Scientist: The target is the BRCT domain of DNA ligase from Ureaplasma parvum serovar 3: NIIDEYKNKTFVITGSFSISRDEIKTILEKYYHAKVKNSVSKKTDYVLVGTEAGTKLEKAKLLGVKIIENEFWKKDNNF

The starting antibody Fv, numbered sequentially along each chain, is: VH: QVQLQESGPGLVKPSQTLSLTCSFSGFSINTPGSKSGWIRQPSGKGLEWLAHITGDGDTYYNPSLKSRLTISKDTSKNQVSLKITSVTAADTAVYFCAHKTASGTGPTYWGQGTLVTVSS VL: DIQMTQSTSSLSASVGDRVTITCRASQSIIFRLNWYQQKPGKAVKLLIYYVLFLQSGVPSRFSGSGSGTDYTLTISSLQQEDFATYFCQQRYSNPPTFGQGTKLEIK

Backbone model:
Amino acid sequence: NIIDEYKNKTFVITGSFSISRDEIKTILEKYYHAKVKNSVSKKTDYVLVGTEAGTKLEKAKLLGVKIIENEFWKKDNNF
Amino acid sequence: QVQLQESGPGLVKPSQTLSLTCSFSGFSINTPGSKSGWIRQPSGKGLEWLAHITGDGDTYYNPSLKSRLTISKDTSKNQVSLKITSVTAADTAVYFCAHKTASGTGPTYWGQGTLVTVSS
Amino acid sequence: DIQMTQSTSSLSASVGDRVTITCRASQSIIFRLNWYQQKPGKAVKLLIYYVLFLQSGVPSRFSGSGSGTDYTLTISSLQQEDFATYFCQQRYSNPPTFGQGTKLEIK
């Protein structure tokens, strides 16, 4: 299950989302028990990518870090 | 001060078209990324989203009702309107308009609702 | 469509009580769940978004929690002004859908 997959994993957040970066950090840390860092490194497990992502996405690609672009965090057209 | 006010006919006969209008004050319905729409509540039942229109003019409809719905806006009057064709008793409900800001995570502004009864 | 079920249609409680209201989704909705408060003759009020976060101006006695398909709204110490109907809403997929509501009544 996804909770177990993310437990103790290191995330970096880049780009824009439907909620703030601090709110995403809260979900990752308190619900998933993950770690959130400001910089991408070889030790980063996931980069969570929103819209208009910057240089952190390019660094993740260079280092082979797994990228998450899924529906979890995408802005939507829903009311 | 933000206000949303629904206006509707009160009573509509079966097979006719129901027309609703929502007047907005305190903000513009044309703000890019914002959404204005309609939600209804039949007596003793839950809320049902019907349609919304974005500040840019894109329209979205509940698929179960799409063939009967038309949402539009009048930018000069800051109003959003909904038409429902071929009404039946199942369309009797309180109709709410609501607004989601561009940065919002759901409709934060709602009108007080207007009752529409479909009856002969 | 994703069905949202609030199995309890009515709850009776007294001022000061701790109250929980539940909501179940027919599939995972990935934190895209809001809670709303409805009082007769008044505008509906958004209370909680993304399961966890209080909308600005909402008292801290309100909180949300949940996982998978099961979500709760908790009022830690019920106040007189909290007697109302409460609705959950999923915003994960179109159409956004609401629960049928739970009416909280004075005991």

Colleague: Every structure here is modeled, and every effect on binding is a prediction rather than a measurement.

Scientist: What does light L52E/P96V do?

Colleague: It is predicted to bind better and becomes the parent sequence. In CDR-L2, Leu52 only grazes target Ile27, whereas glutamate forms a salt bridge with target Lys30 and hydrogen-bonds to Tyr31 on the same helix. In CDR-L3, Val96 rests against target Asn78. The charge pairing plausibly helps, though the mutations are not separated.

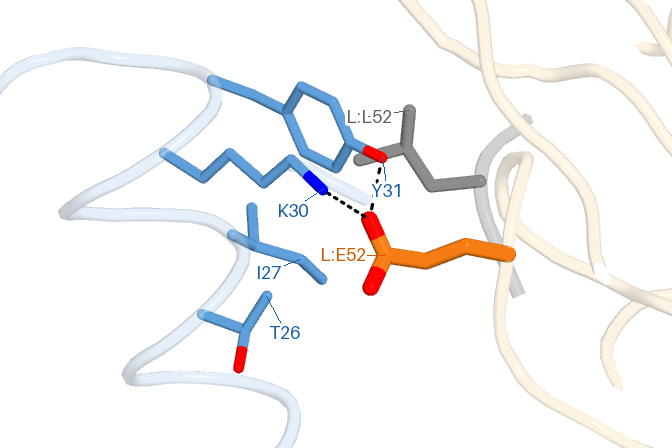
Light L52E is shown with the old side chain gray, the new one orange, and target Ile27, Lys30 and Tyr31 blue. Each close-up shows one of several predicted models, with close polar atoms joined by dashes; the text follows the consensus of the predictions, so the two can differ.

Scientist: And light E52R/R91H?

Colleague: That variant ranks far lower. Arg52 loses the salt bridge and puts positive charge beside target Lys30, probably repelling it. In CDR-L3, His91 gives up arginine's salt bridge to target Asp76 and its side-chain hydrogen bonds to the backbone of Asn78 and Phe79.

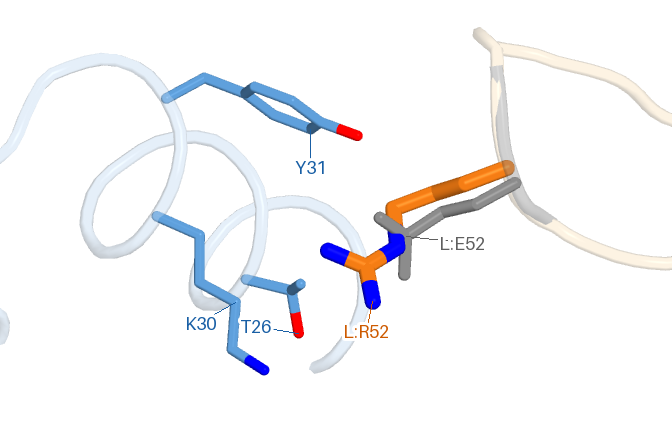
Light E52R is shown with target Thr26, Lys30 and Tyr31.

Scientist: What about light Y49N/Y50Q?

Colleague: Predicted binding is greatly reduced. Framework Tyr49 lies against target Glu23 and hydrogen-bonds to it, while the shorter asparagine holds no lasting contact. In CDR-L2, Tyr50's packing on target Trp73 dwindles to a graze with glutamine. At least one ring seems needed here.

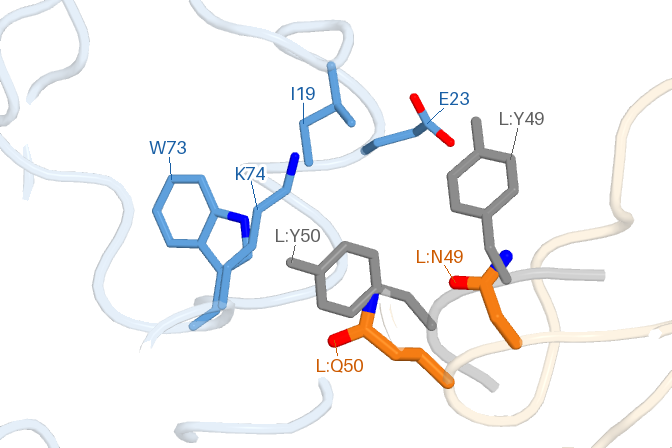
Light Y49N/Y50Q is shown with target Ile19, Glu23 and Trp73.

Scientist: How does heavy K35G/P107L fare?

Colleague: It is expected to reduce affinity. Lys35 in CDR-H1 lies along the target's tail, Asn77 to Phe79, and hydrogen-bonds to its backbone; glycine surrenders nearly all of that. Leu107 in CDR-H3 meets target Phe79 as proline does, so the missing side chain at 35 is the likelier cause.

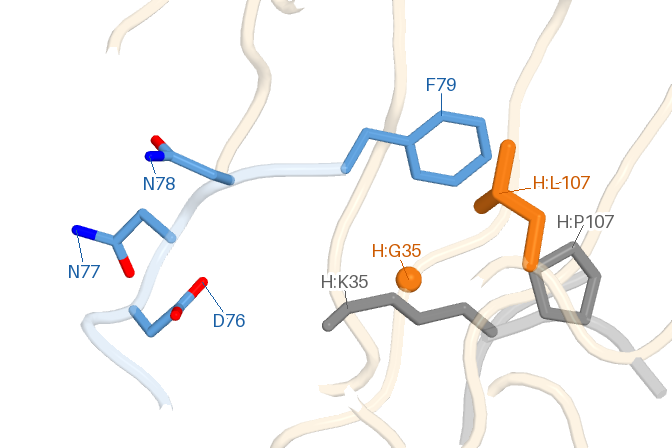
Heavy K35G/P107L is shown with target Asp76 through Phe79.

Scientist: And heavy G37D with light Y49L?

Colleague: By the model, it is much less likely to bind, and no reliable complex emerges to explain why. Leucine cannot make light Tyr49's hydrogen bond to target Glu23, and aspartate in CDR-H1 might bring charge near hydrophobic target Phe79, but either explanation is conjecture.

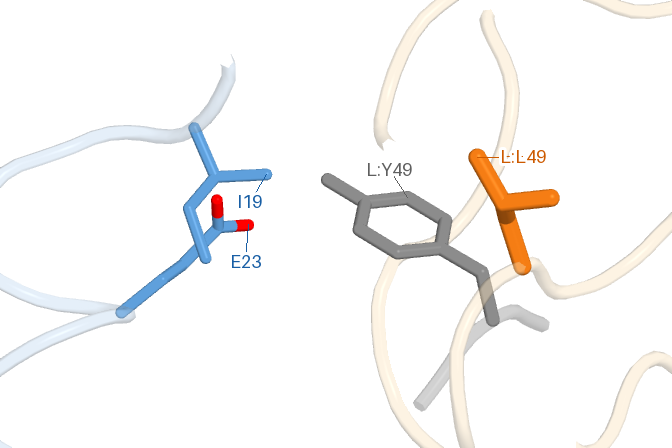
Light Y49L is overlaid on the parent's pose beside target Ile19 and Glu23.

Scientist: What happens with light R32T/E52W?

Colleague: It ranks lower. Arg32 in CDR-L1 hydrogen-bonds to the backbone of target Phe72 and Trp73, while threonine finds no stable partner. Trp52 covers target Ile27 and Tyr31 but forfeits the salt bridge to Lys30. Either loss could matter.

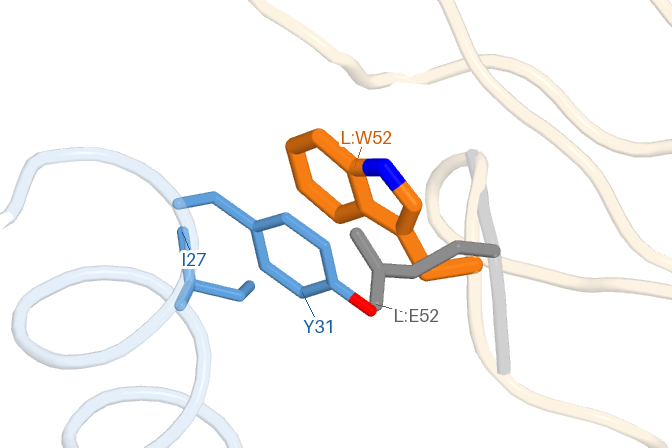
Light E52W is shown with target Ile27 and Tyr31, with the old binder overlaid on the new pose.

Scientist: And light R32L alone?

Colleague: Predicted binding is improved, making this the parent sequence. Leucine drops arginine's hydrogen bonds and packs against target Lys75, while neighboring light Phe31 gains contact with target Ile27 and Trp73. This suggests that nonpolar packing can more than replace those bonds, and that threonine may be too small to supply it.

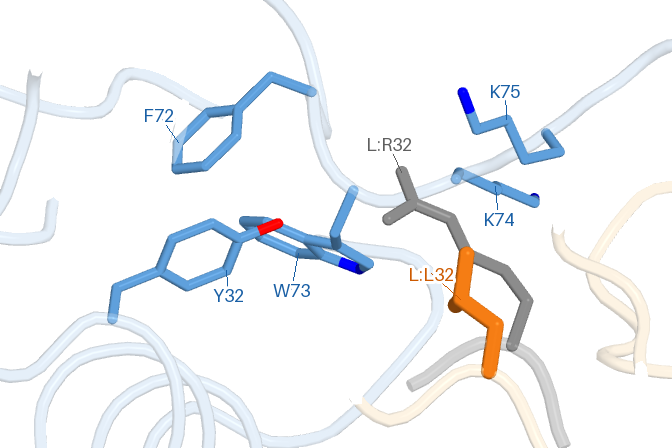
Light R32L is shown with target Phe72, Trp73 and Lys75.

Scientist: What about heavy A102W with light E52W?

Colleague: The pair is predicted to bind far worse. In CDR-H3, Trp102 trades a backbone hydrogen bond with target Lys74 for packing on target Phe17 and Ser18. Light Trp52 again loses glutamate's bonds to target Lys30 and Tyr31. Added bulk apparently compensates poorly for these polar contacts.

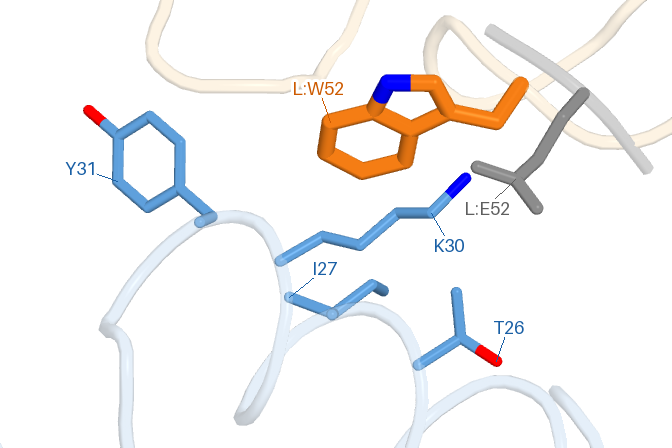
Light E52W is shown with target Ile27, Lys30 and Tyr31.

Scientist: How about light F31M?

Colleague: Predicted binding is essentially unchanged, so the parent sequence stays. Methionine in CDR-L1 still reaches target Ile27, Tyr31 and Trp73, and light Ile30 takes over the contact with target Tyr32. A flexible hydrophobic side chain seems able to stand in for the ring.

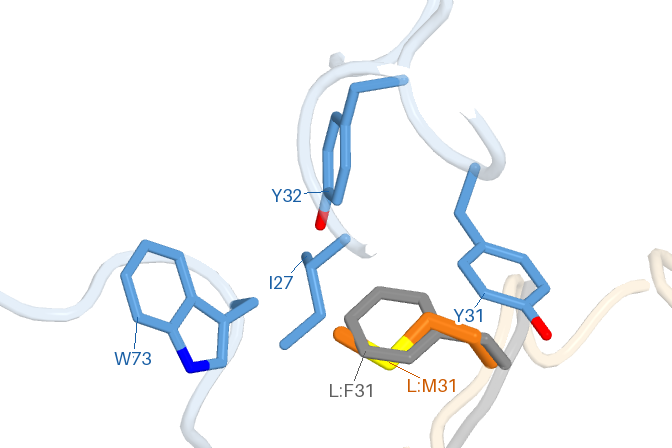
Light F31M is shown with target Ile27, Tyr31, Tyr32 and Trp73.

Scientist: And heavy K35L with light R91F?

Colleague: This is expected to enhance affinity, and both mutations join the parent sequence. Heavy Leu35 loses a hydrogen bond to target Asp76 but keeps the packing on Asn77 and Phe79. Light Phe91 retains its backbone bond to target Asn78 while shedding arginine's side-chain bonds. Meanwhile, heavy Lys100 bonds to target Asn78's backbone and light Val96 reaches target Phe79. Less charge around that ring may suit it, but neither mutation can be credited alone.

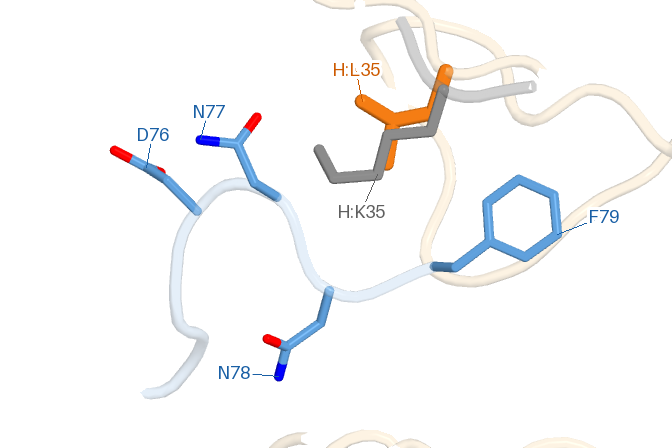
Heavy K35L is shown with target Asp76 through Phe79.

Scientist: What does heavy G37Y/A98H do?

Colleague: It is predicted to bind worse. Tyr37 in CDR-H1 and His98 in CDR-H3 both press on target Phe79, but heavy Trp49 and His52 lose their hold on it. The larger side chains probably crowd a pocket where glycine and alanine leave room.

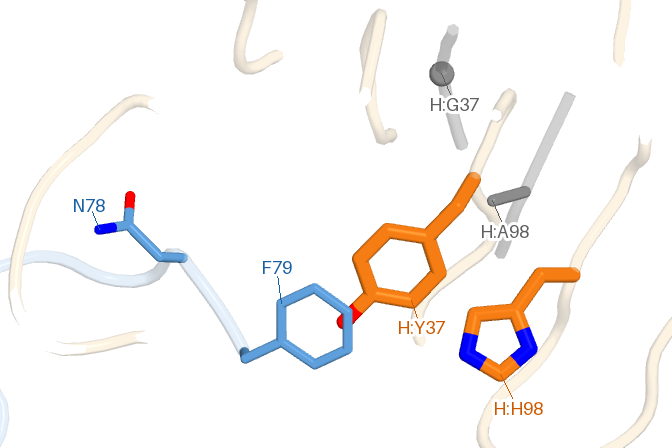
Heavy G37Y/A98H is shown with target Asn78 and Phe79.

Scientist: And heavy P107I?

Colleague: It ranks about level and is not kept. Isoleucine sits against target Phe79 just as proline does, so either nonpolar residue appears adequate at this CDR-H3 position.

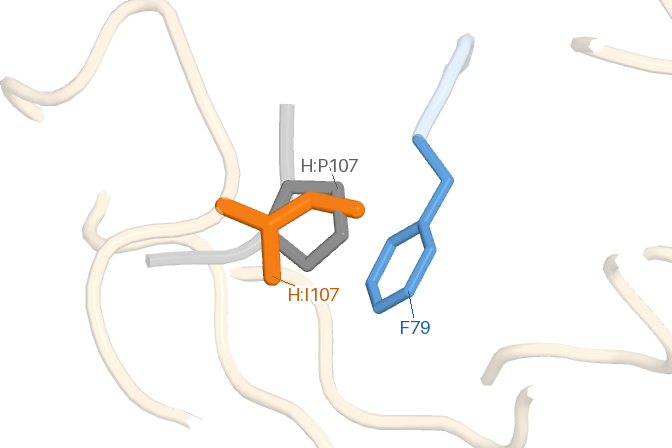
Heavy P107I is shown with target Phe79.

Scientist: What about its neighbor, heavy G106A?

Colleague: Predicted binding hardly moves, and glycine stays. It only skims target Phe79, and alanine makes no persistent contact, suggesting that this position contributes little directly.

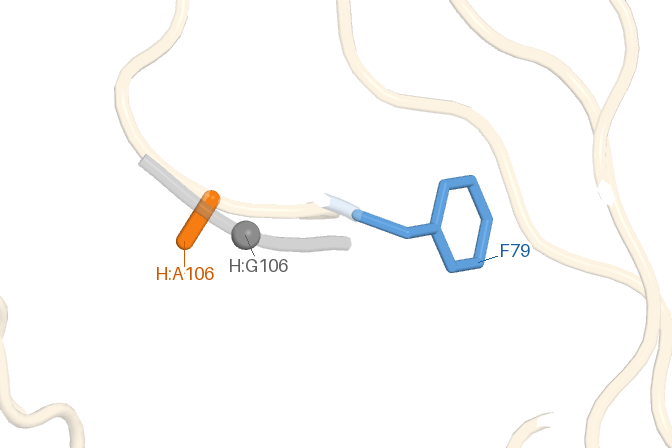
Heavy G106A is shown with target Phe79.

Scientist: How does light F53Y fare?

Colleague: It ranks far lower. Phe53 in CDR-L2 spans Glu23, Thr26 and Ile27 on the target helix, whereas tyrosine retains only Glu23. Light Tyr49 and Tyr50 also lose packing. The added hydroxyl may fit poorly against this surface and shift the whole aromatic cluster.

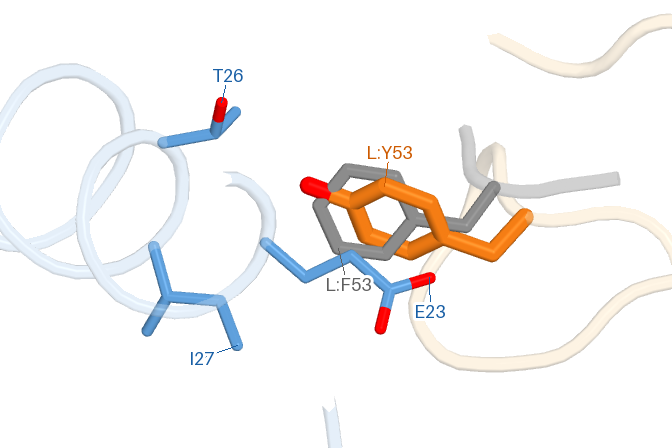
Light F53Y is shown with target Glu23, Thr26 and Ile27.

Scientist: And light F53R/S93R?

Colleague: The model makes it much less likely to bind, with no trustworthy arrangement from which to read contacts. Ser93 in CDR-L3 scarcely meets target Asn78, so losing light Phe53's packing is the stronger suspect, though either arginine could interfere.

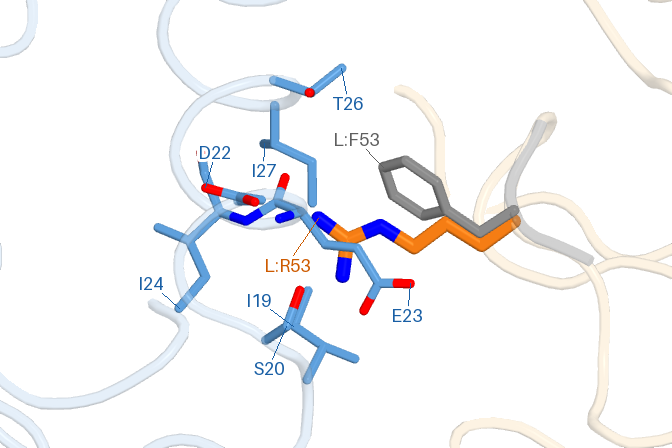
Light F53R is overlaid on the parent's pose near target Glu23, Thr26 and Ile27.

Scientist: Which variant is best overall?

Colleague: The one carrying heavy K35L and light R32L/L52E/R91F/P96V. Its interface is confidently modeled, and it is predicted to bind far better than the start: VH: QVQLQESGPGLVKPSQTLSLTCSFSGFSINTPGSLSGWIRQPSGKGLEWLAHITGDGDTYYNPSLKSRLTISKDTSKNQVSLKITSVTAADTAVYFCAHKTASGTGPTYWGQGTLVTVSS VL: DIQMTQSTSSLSASVGDRVTITCRASQSIIFLLNWYQQKPGKAVKLLIYYVEFLQSGVPSRFSGSGSGTDYTLTISSLQQEDFATYFCQQFYSNPVTFGQGTKLEIK

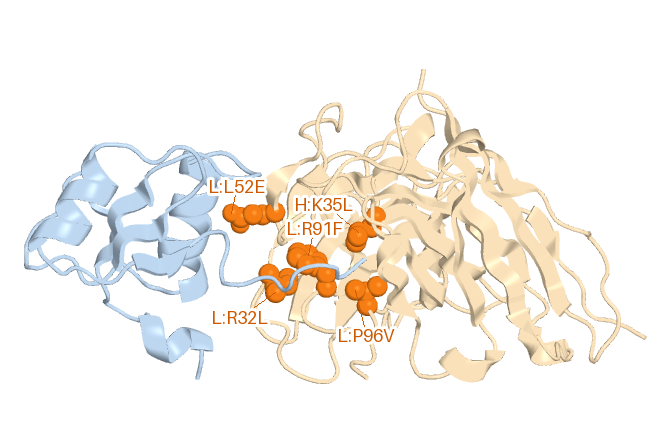
The final complex is shown with the target pale blue, the binder pale orange and the mutated side chains as orange spheres.

Scientist: So what does this target want from a binder?

Colleague: The predictions favor holding two regions. Along the target helix, they favor light Tyr49 to hydrogen-bond with Glu23, light Phe53 to cover Thr26 and Ile27, and an acidic light Glu52 facing Lys30 and Tyr31. Nearby, target Trp73 suits an aromatic residue at light 50, phenylalanine or methionine at light 31, and leucine at light 32.

At the target's tail, they favor a largely nonpolar pocket for Phe79, lined by heavy Leu35, Ile39, Trp49, His52, Ala98 and proline or isoleucine at 107, plus light Val96. Hydrogen bonds to the tail come from heavy His52, Tyr60 and Lys100, and from light Gln89, Asn94 and the backbone of Phe91.

The clearest thing to avoid is tyrosine at light 53. Paired mutations also argue against arginine there, arginine or tryptophan at light 52, replacing the tyrosines at light 49 and 50, glycine at heavy 35, and bulky residues at heavy 37 and 98.